Shaping a minibinder against a DUF3788 protein

A tyrosine sits on a strand of our target, a DUF3788 domain-containing protein from Bacteroidota, with small hydrophobic residues, lysines and arginines around it. A 68-residue minibinder is modelled against this surface. Every structure and outcome here is a computed prediction, untested by experiment.

The target: MDDISVFTDKTIIPDEETLSSGIGDTYPLWNDIKSYVYEHYPKATEEWKYPGAKYGWSFRVKDKKRVIIYLLPRENYFLAAMVFSPKATEMVLESPITDIIKDELRAARPYAEGRGIRIPVKNQKDVKDIKLLIDIKLAH

The starting binder: SLIEVIEELIEEYPEHREILEAFKEYVKENNDDESPDEAIADFFMMVPNNPEAQEAYDLVEEMYEKNQ

The predicted pose of the binder on its target:
Amino acid sequence: MDDISVFTDKTIIPDEETLSSGIGDTYPLWNDIKSYVYEHYPKATEEWKYPGAKYGWSFRVKDKKRVIIYLLPRENYFLAAMVFSPKATEMVLESPITDIIKDELRAARPYAEGRGIRIPVKNQKDVKDIKLLIDIKLAH
Amino acid sequence: SLIEVIEELIEEYPEHREILEAFKEYVKENNDDESPDEAIADFFMMVPNNPEAQEAYDLVEEMYEKNQ
Repeated sequence: MDDISVFTDKTIIPDEETLSSGIGDTYPLWNDIKSYVYEHYPKATEEWKYPGAKYGWSFRVKDKKRVIIYLLPRENYFLAAMVFSPKATEMVLESPITDIIKDELRAARPYAEGRGIRIPVKNQKDVKDIKLLIDIKLAH
Repeated sequence: SLIEVIEELIEEYPEHREILEAFKEYVKENNDDESPDEAIADFFMMVPNNPEAQEAYDLVEEMYEKNQ
């Protein structure tokens, strides 16, 4: 089955209640990650985007020039997705981030803007590394 | 334009029609908010990362860059 958003109706932008129902027990983790970005970059803004009915709604936190992090809702969990420049990629590989994430980053196909990774967030242990990745993203 | 690039790719690569039509519609709806480069990056980060999406991304980037 293709990996798509739990929220497929173009006419209904997810609100907090809809989001909480869709991603379930991971909703506090979504808010924790979002709050972490705002704590370290208060000028950030957020928005939902709809890439189409096959893919459904996706969420992002951004500054004026770039997306800092994508939050991709799924049924009872979500993906945290980020793109890292070549310099930022090097910093991630040198950091204490789990090898699973480093391996995904090494295997990622480089796009023009850098390497993209998508990390499942299913429980609290997944959040620590994402916060460190946000630190690296905001530094570069 | 990016819309013209997408339309040409749909004709040339009908096997990618589904994702390219979705991308075309995304670009139309977000024209005021995103440059072509931003739209390419954002759309392809939001869809499943599978070989078909990667090939479509490569085709879009290649043809759009050539037409600049």

The tyrosine is the target's Y70, and the binder's third helix lies across it. Binder D42 hydrogen bonds to it and forms a salt bridge with target R60, while binder M45 and M46 pack against its ring. The second helix reaches the target's K49 and K54, and the fourth meets the target loop carrying R109, Y111 and A112. Each mutant is compared with the parent sequence, meaning the best design so far, and all replacements are in the binder.

With V47→L, the binder likely ranks below the parent sequence. Either side chain, in the loop after helix 3, packs on target Y55, but in the mutant the binder's M46 loses touch with Y70. The longer leucine may nudge its neighbor out of place. Valine stays.

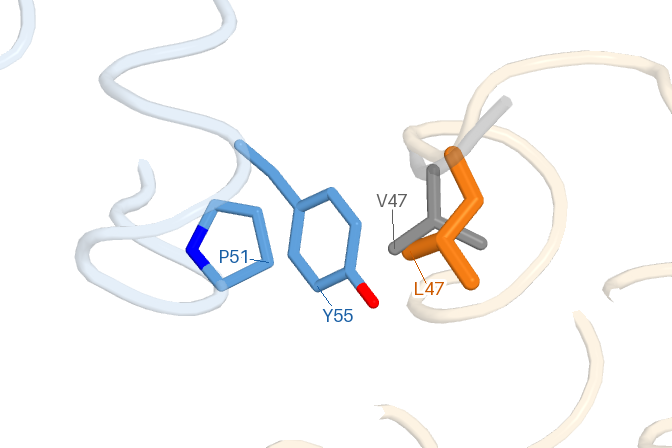
V47→L near target P51 and Y55, with the old side chain in gray, the new one in orange and target residues in blue. Throughout, dashed lines are the polar contacts of just the one model drawn; some don't hold up in repeat predictions, and the text doesn't count them.

The E29→D/E34→G mutant is predicted to engage the target less strongly than the parent. At position 29 in helix 2, aspartate keeps the salt bridge to target K10. Glycine at loop position 34 gives up the one to R60, and binder D42 stops packing on Y70. The lost bridge and a floppier loop are plausible causes, though the replacements are not tested apart. Neither is kept.

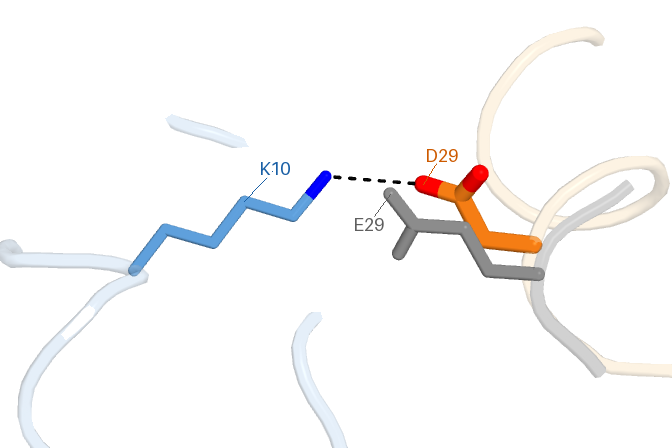
E29→D beside target K10.

The computed effect of M45→L/Y57→M on binding is severely detrimental. In the parent, M45 on helix 3 nestles among target Y70, A81, V83, G116 and R118, while Y57 on helix 4 leans on Y111 and hydrogen bonds to the A112 backbone. The mutant has no reliable bound structure to inspect. Branched leucine may fit poorly where flexible methionine does, or the aromatic ring may be missed. Both are discarded.

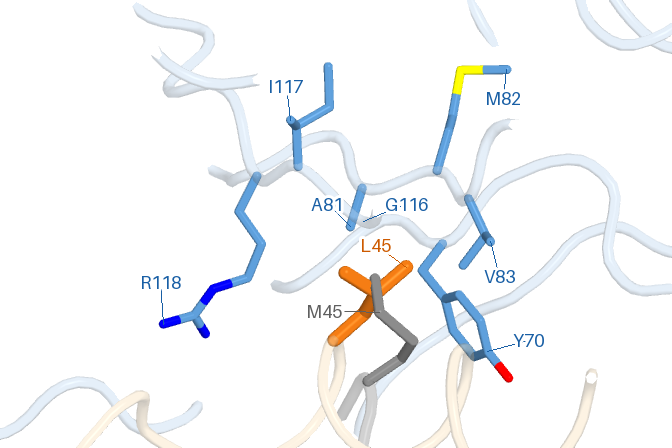
M45→L with target Y70, A81 to V83 and G116 to R118.

For E34→F/A41→Q, predicted affinity goes up. Phenylalanine trades the salt bridge with target R60 for packing against it. On helix 3, where alanine touches only E113, glutamine also reaches V83 and hydrogen bonds to Y70. Binder E61 gains contacts with Y111 and the A112 backbone, as Y57 loses its bond there. Either replacement could be responsible, and both enter the parent sequence.

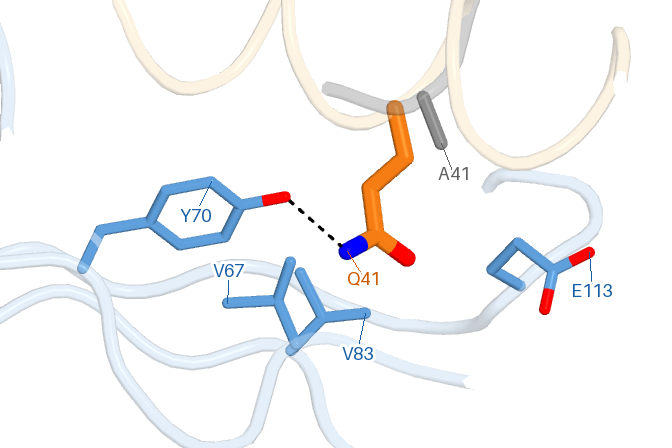
A41→Q among target V67, Y70, V83 and E113.

The model suggests that A22→I leaves affinity about where it was. Alanine in helix 2 only grazes target P51 and Y55, whereas isoleucine packs on K54 and Y55. The added contact brings no evident benefit, so the parent is unchanged.

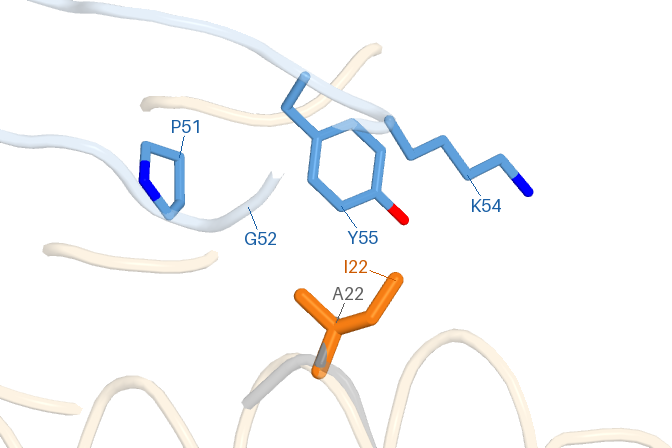
A22→I facing target P51, G52, K54 and Y55.

Following Y26→W/E61→Q, the target is expected to be bound less well. Tryptophan in helix 2 keeps tyrosine's contacts with target Y50 and P51 and adds K49, but binder M46 loses K49, perhaps crowded out. In helix 4, glutamine retains Y111 yet lacks glutamate's packing and backbone hydrogen bond with A112. Either could be costly, and the pair is dropped.

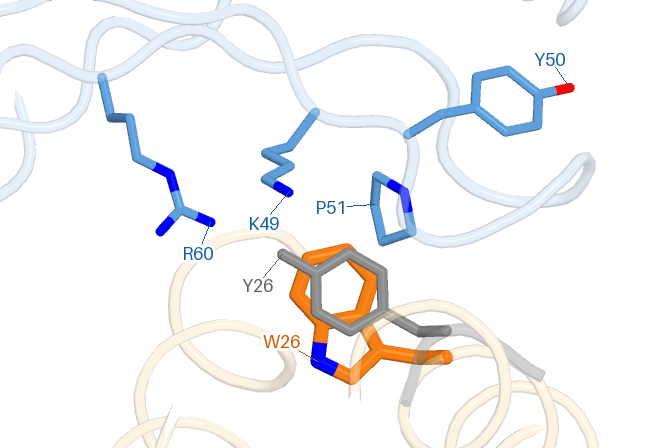
Y26→W with target K49, Y50, P51 and R60.

With F44→L, the binder likely ranks far below the parent. F44 in helix 3 hydrogen bonds through its backbone to target R118, while leucine packs on Y111 instead. Binder Q41 also loses its bond to Y70, and M45 its packing on R118. Since the ring itself has no steady target contact, it may work by bracing the binder's helix. Phenylalanine remains.

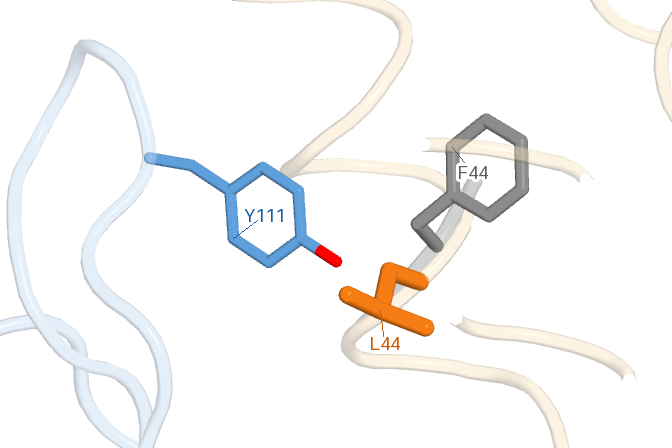
F44→L beside target Y111.

The A56→V mutant engages the target more strongly than the parent in the model. Neither residue at this helix 4 position makes lasting contact with the target. Elsewhere, binder D32 gains salt bridges to R60 and K62, despite approaching acidic E47, while the D33 bridge to K49 and the Q41 bond to Y70 disappear. Valine may alter the binder's internal packing, but the contacts do not establish how. It is carried forward.

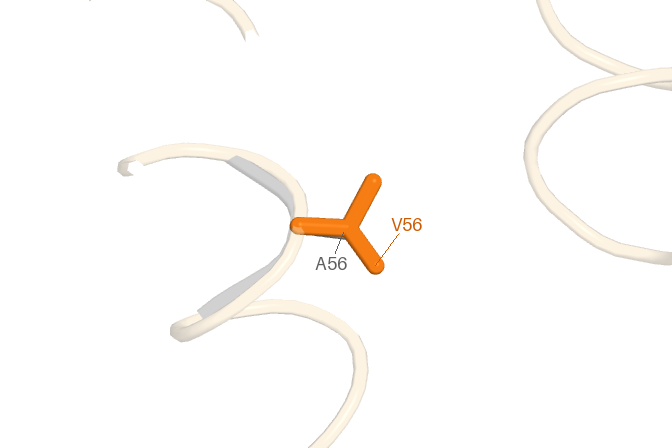
A56→V, with no target residue near enough to draw.

The predicted effect of F34→D is unfavorable. In the current parent, the ring lies along target K62, K64, K65, R66 and V67. Aspartate pairs with K49 instead, and binder D32 loses its bridges to R60 and K62, although E38 picks them up. This basic stretch seems to suit a ring against its long side chains better than another charge. F34 stays.

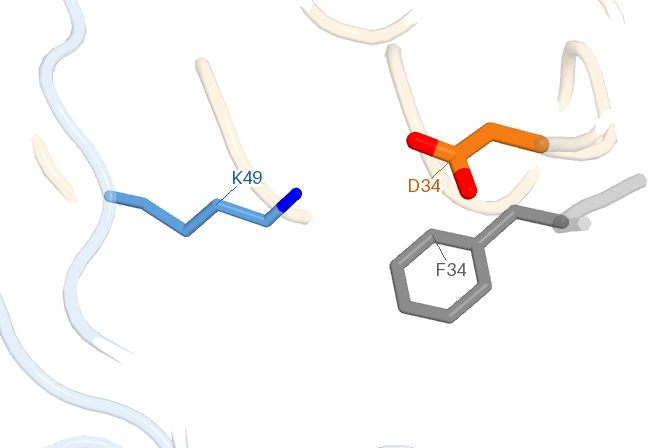
F34→D near target K49, with the old binder laid onto the new pose.

For E61→D, predicted affinity drops sharply. Glutamate packs on target Y111 and A112 and hydrogen bonds to the A112 backbone. Aspartate holds none of these, and binder Q41 slips off E113. Being one carbon shorter probably makes the loop harder to reach, and the replacement is rejected.

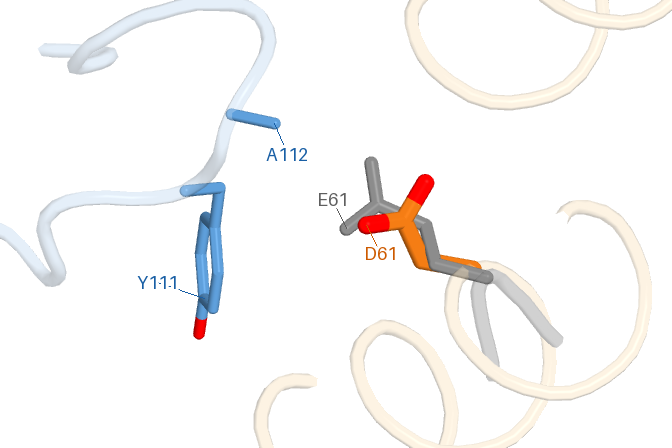
E61→D with target Y111 and A112.

The model suggests that F44→L/N50→H leaves affinity much lower than before. Loop residue N50 just brushes target D2, and histidine finds no regular partner. This time leucine keeps the backbone bond to R118, so breaking that bond cannot explain both L44 results. Binder F34 loses K62 and K64, consistent with a wider shift once the ring at 44 is gone. Neither replacement is retained.

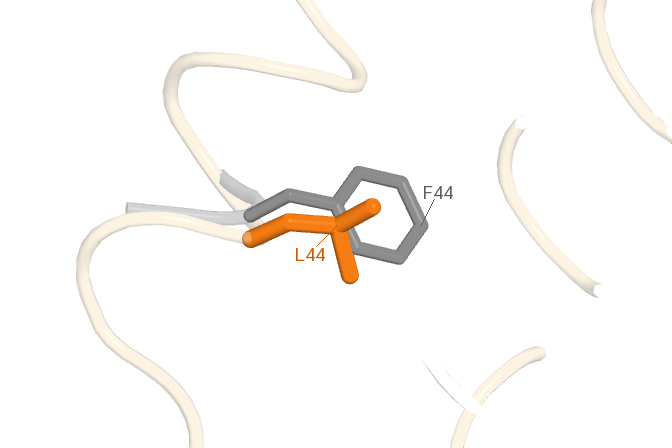
F44→L, with no target residue in drawing range.

Following D33→L, the target is predicted to be bound far less well. The loop aspartate forms a salt bridge with target K65, whereas leucine hardly reaches R60. Binder D32 also loses its bridges to R60 and K62, and Y26 its hydrogen bond to R60. Removing the charge seems to unsettle this loop against its basic surroundings, so D33 stays.

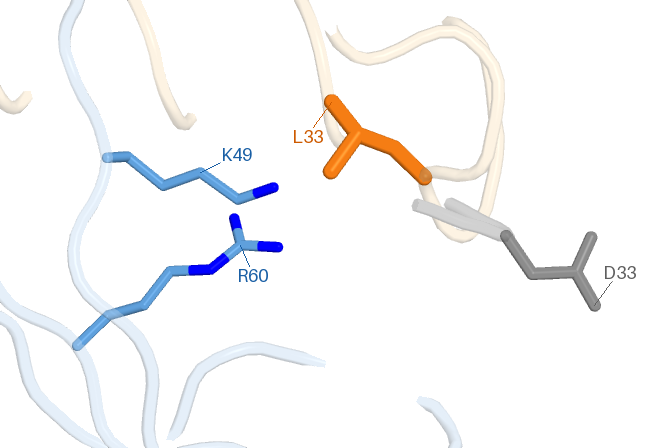
D33→L near target K49 and R60, with the old binder superposed on the new pose.

With D42→Q, the binder likely falls well below the parent. Aspartate links target R60 and Y70, while neutral glutamine only packs on V67. Binder Y26 comes away from K49, Y50 and P51, and several helix 3 residues now touch Y111. The short carboxylate appears to hold the helix in register, and it remains in place.

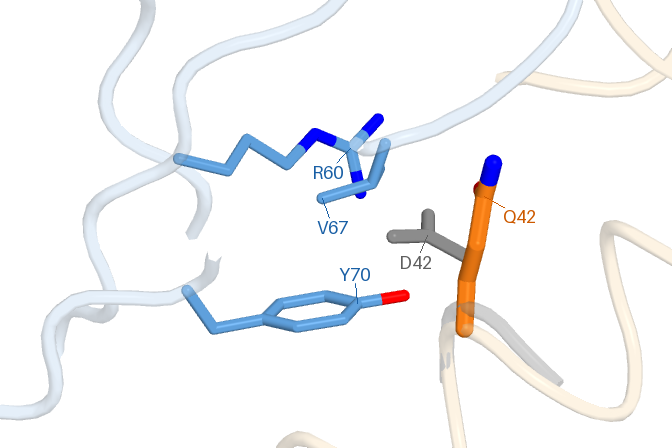
D42→Q with target R60, V67 and Y70.

The E38→Q/D58→A mutant is computed to bind more strongly than the parent. On helix 3, glutamine keeps the packing on target R66 and, while losing a bond to the V67 backbone, removes a negative charge near E113. On helix 4, alanine gives up a salt bridge to R109. Binder Q41 regains Y70, and Q54 forms a backbone hydrogen bond with Y111. Reduced repulsion is plausible, but the credit cannot be divided. Both join the parent sequence.

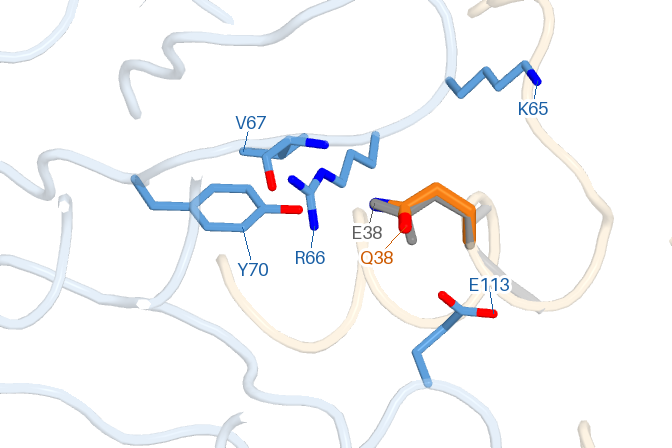
E38→Q with target K65, R66, V67, Y70 and E113.

The modelled effect of Q54→L/E61→D on binding is detrimental. Leucine in helix 4 loses the backbone bond to target Y111. Here D61 does reach Y111 and the A112 backbone, and even pairs with R109, but it lacks glutamate's packing on A112. Binder M45 also stops packing on R118. Aspartate can evidently reach the loop, perhaps at a cost to the fit elsewhere, though L54 may share the blame. Both are set aside.

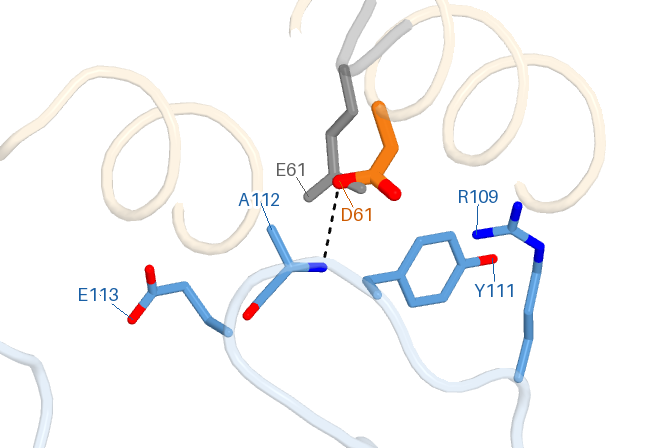
E61→D with target R109, Y111, A112 and E113.

For Q41→D, predicted affinity falls steeply. Glutamine hydrogen bonds to target Y70 and packs on V83 and E113. Aspartate turns to Y111 and the backbone of A112 and E113, bringing its charge close to E113's own. Repulsion and shorter reach probably outweigh the new bonds, so Q41 stays.

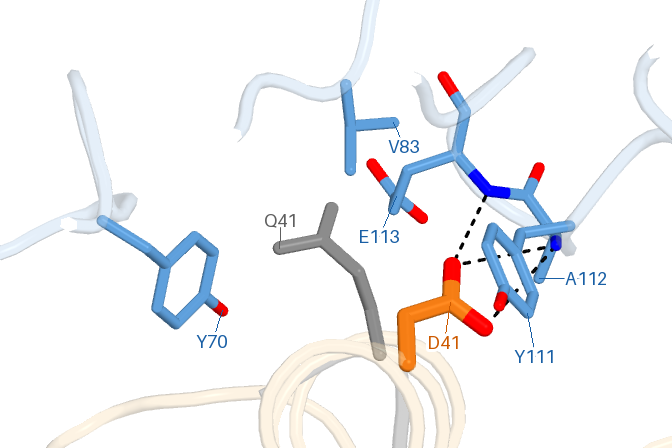
Q41→D among target Y70, V83, Y111, A112 and E113.

The best design overall carries E34→F/E38→Q/A41→Q/A56→V/D58→A. It is predicted to bind far better than the start, with a confidently modelled interface.

Its sequence: SLIEVIEELIEEYPEHREILEAFKEYVKENNDDFSPDQAIQDFFMMVPNNPEAQEVYALVEEMYEKNQ

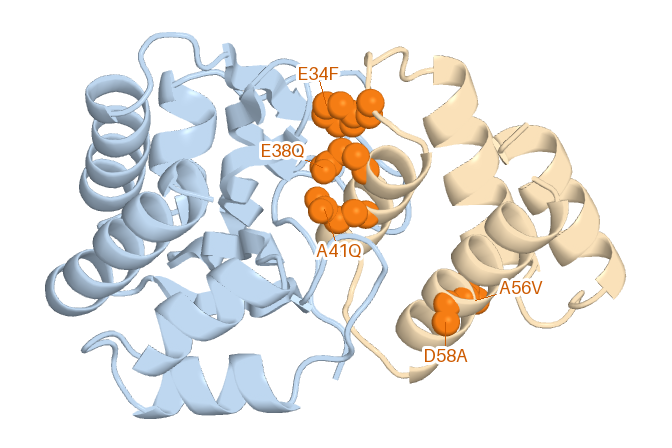
The final complex, with the target in pale blue, the binder in pale orange and side chains that differ from the start as orange spheres.

For this target, the predictions favor a helix seated over Y70. On the binder, that means aspartate at 42 to link R60 and Y70, glutamine at 41 to reach Y70 and V83, and phenylalanine at 44. Methionines at 45 and 46 supply the hydrophobic packing, though neither is tested alone. Toward the target's basic stretch from R60 to R66, the favored binder loop combines acidic residues at 32 and 33 with an aromatic ring at 34. Helix 4 does best with glutamate at 61 against the target's Y111 and A112, and valine behind the interface at 56.

The predictions argue against shortening the side chain at binder position 61, putting leucine at 33, 44 or 47, and adding negative charge near target E113. They favor preserving the fit around Y70 and R60 over collecting new contacts at its expense.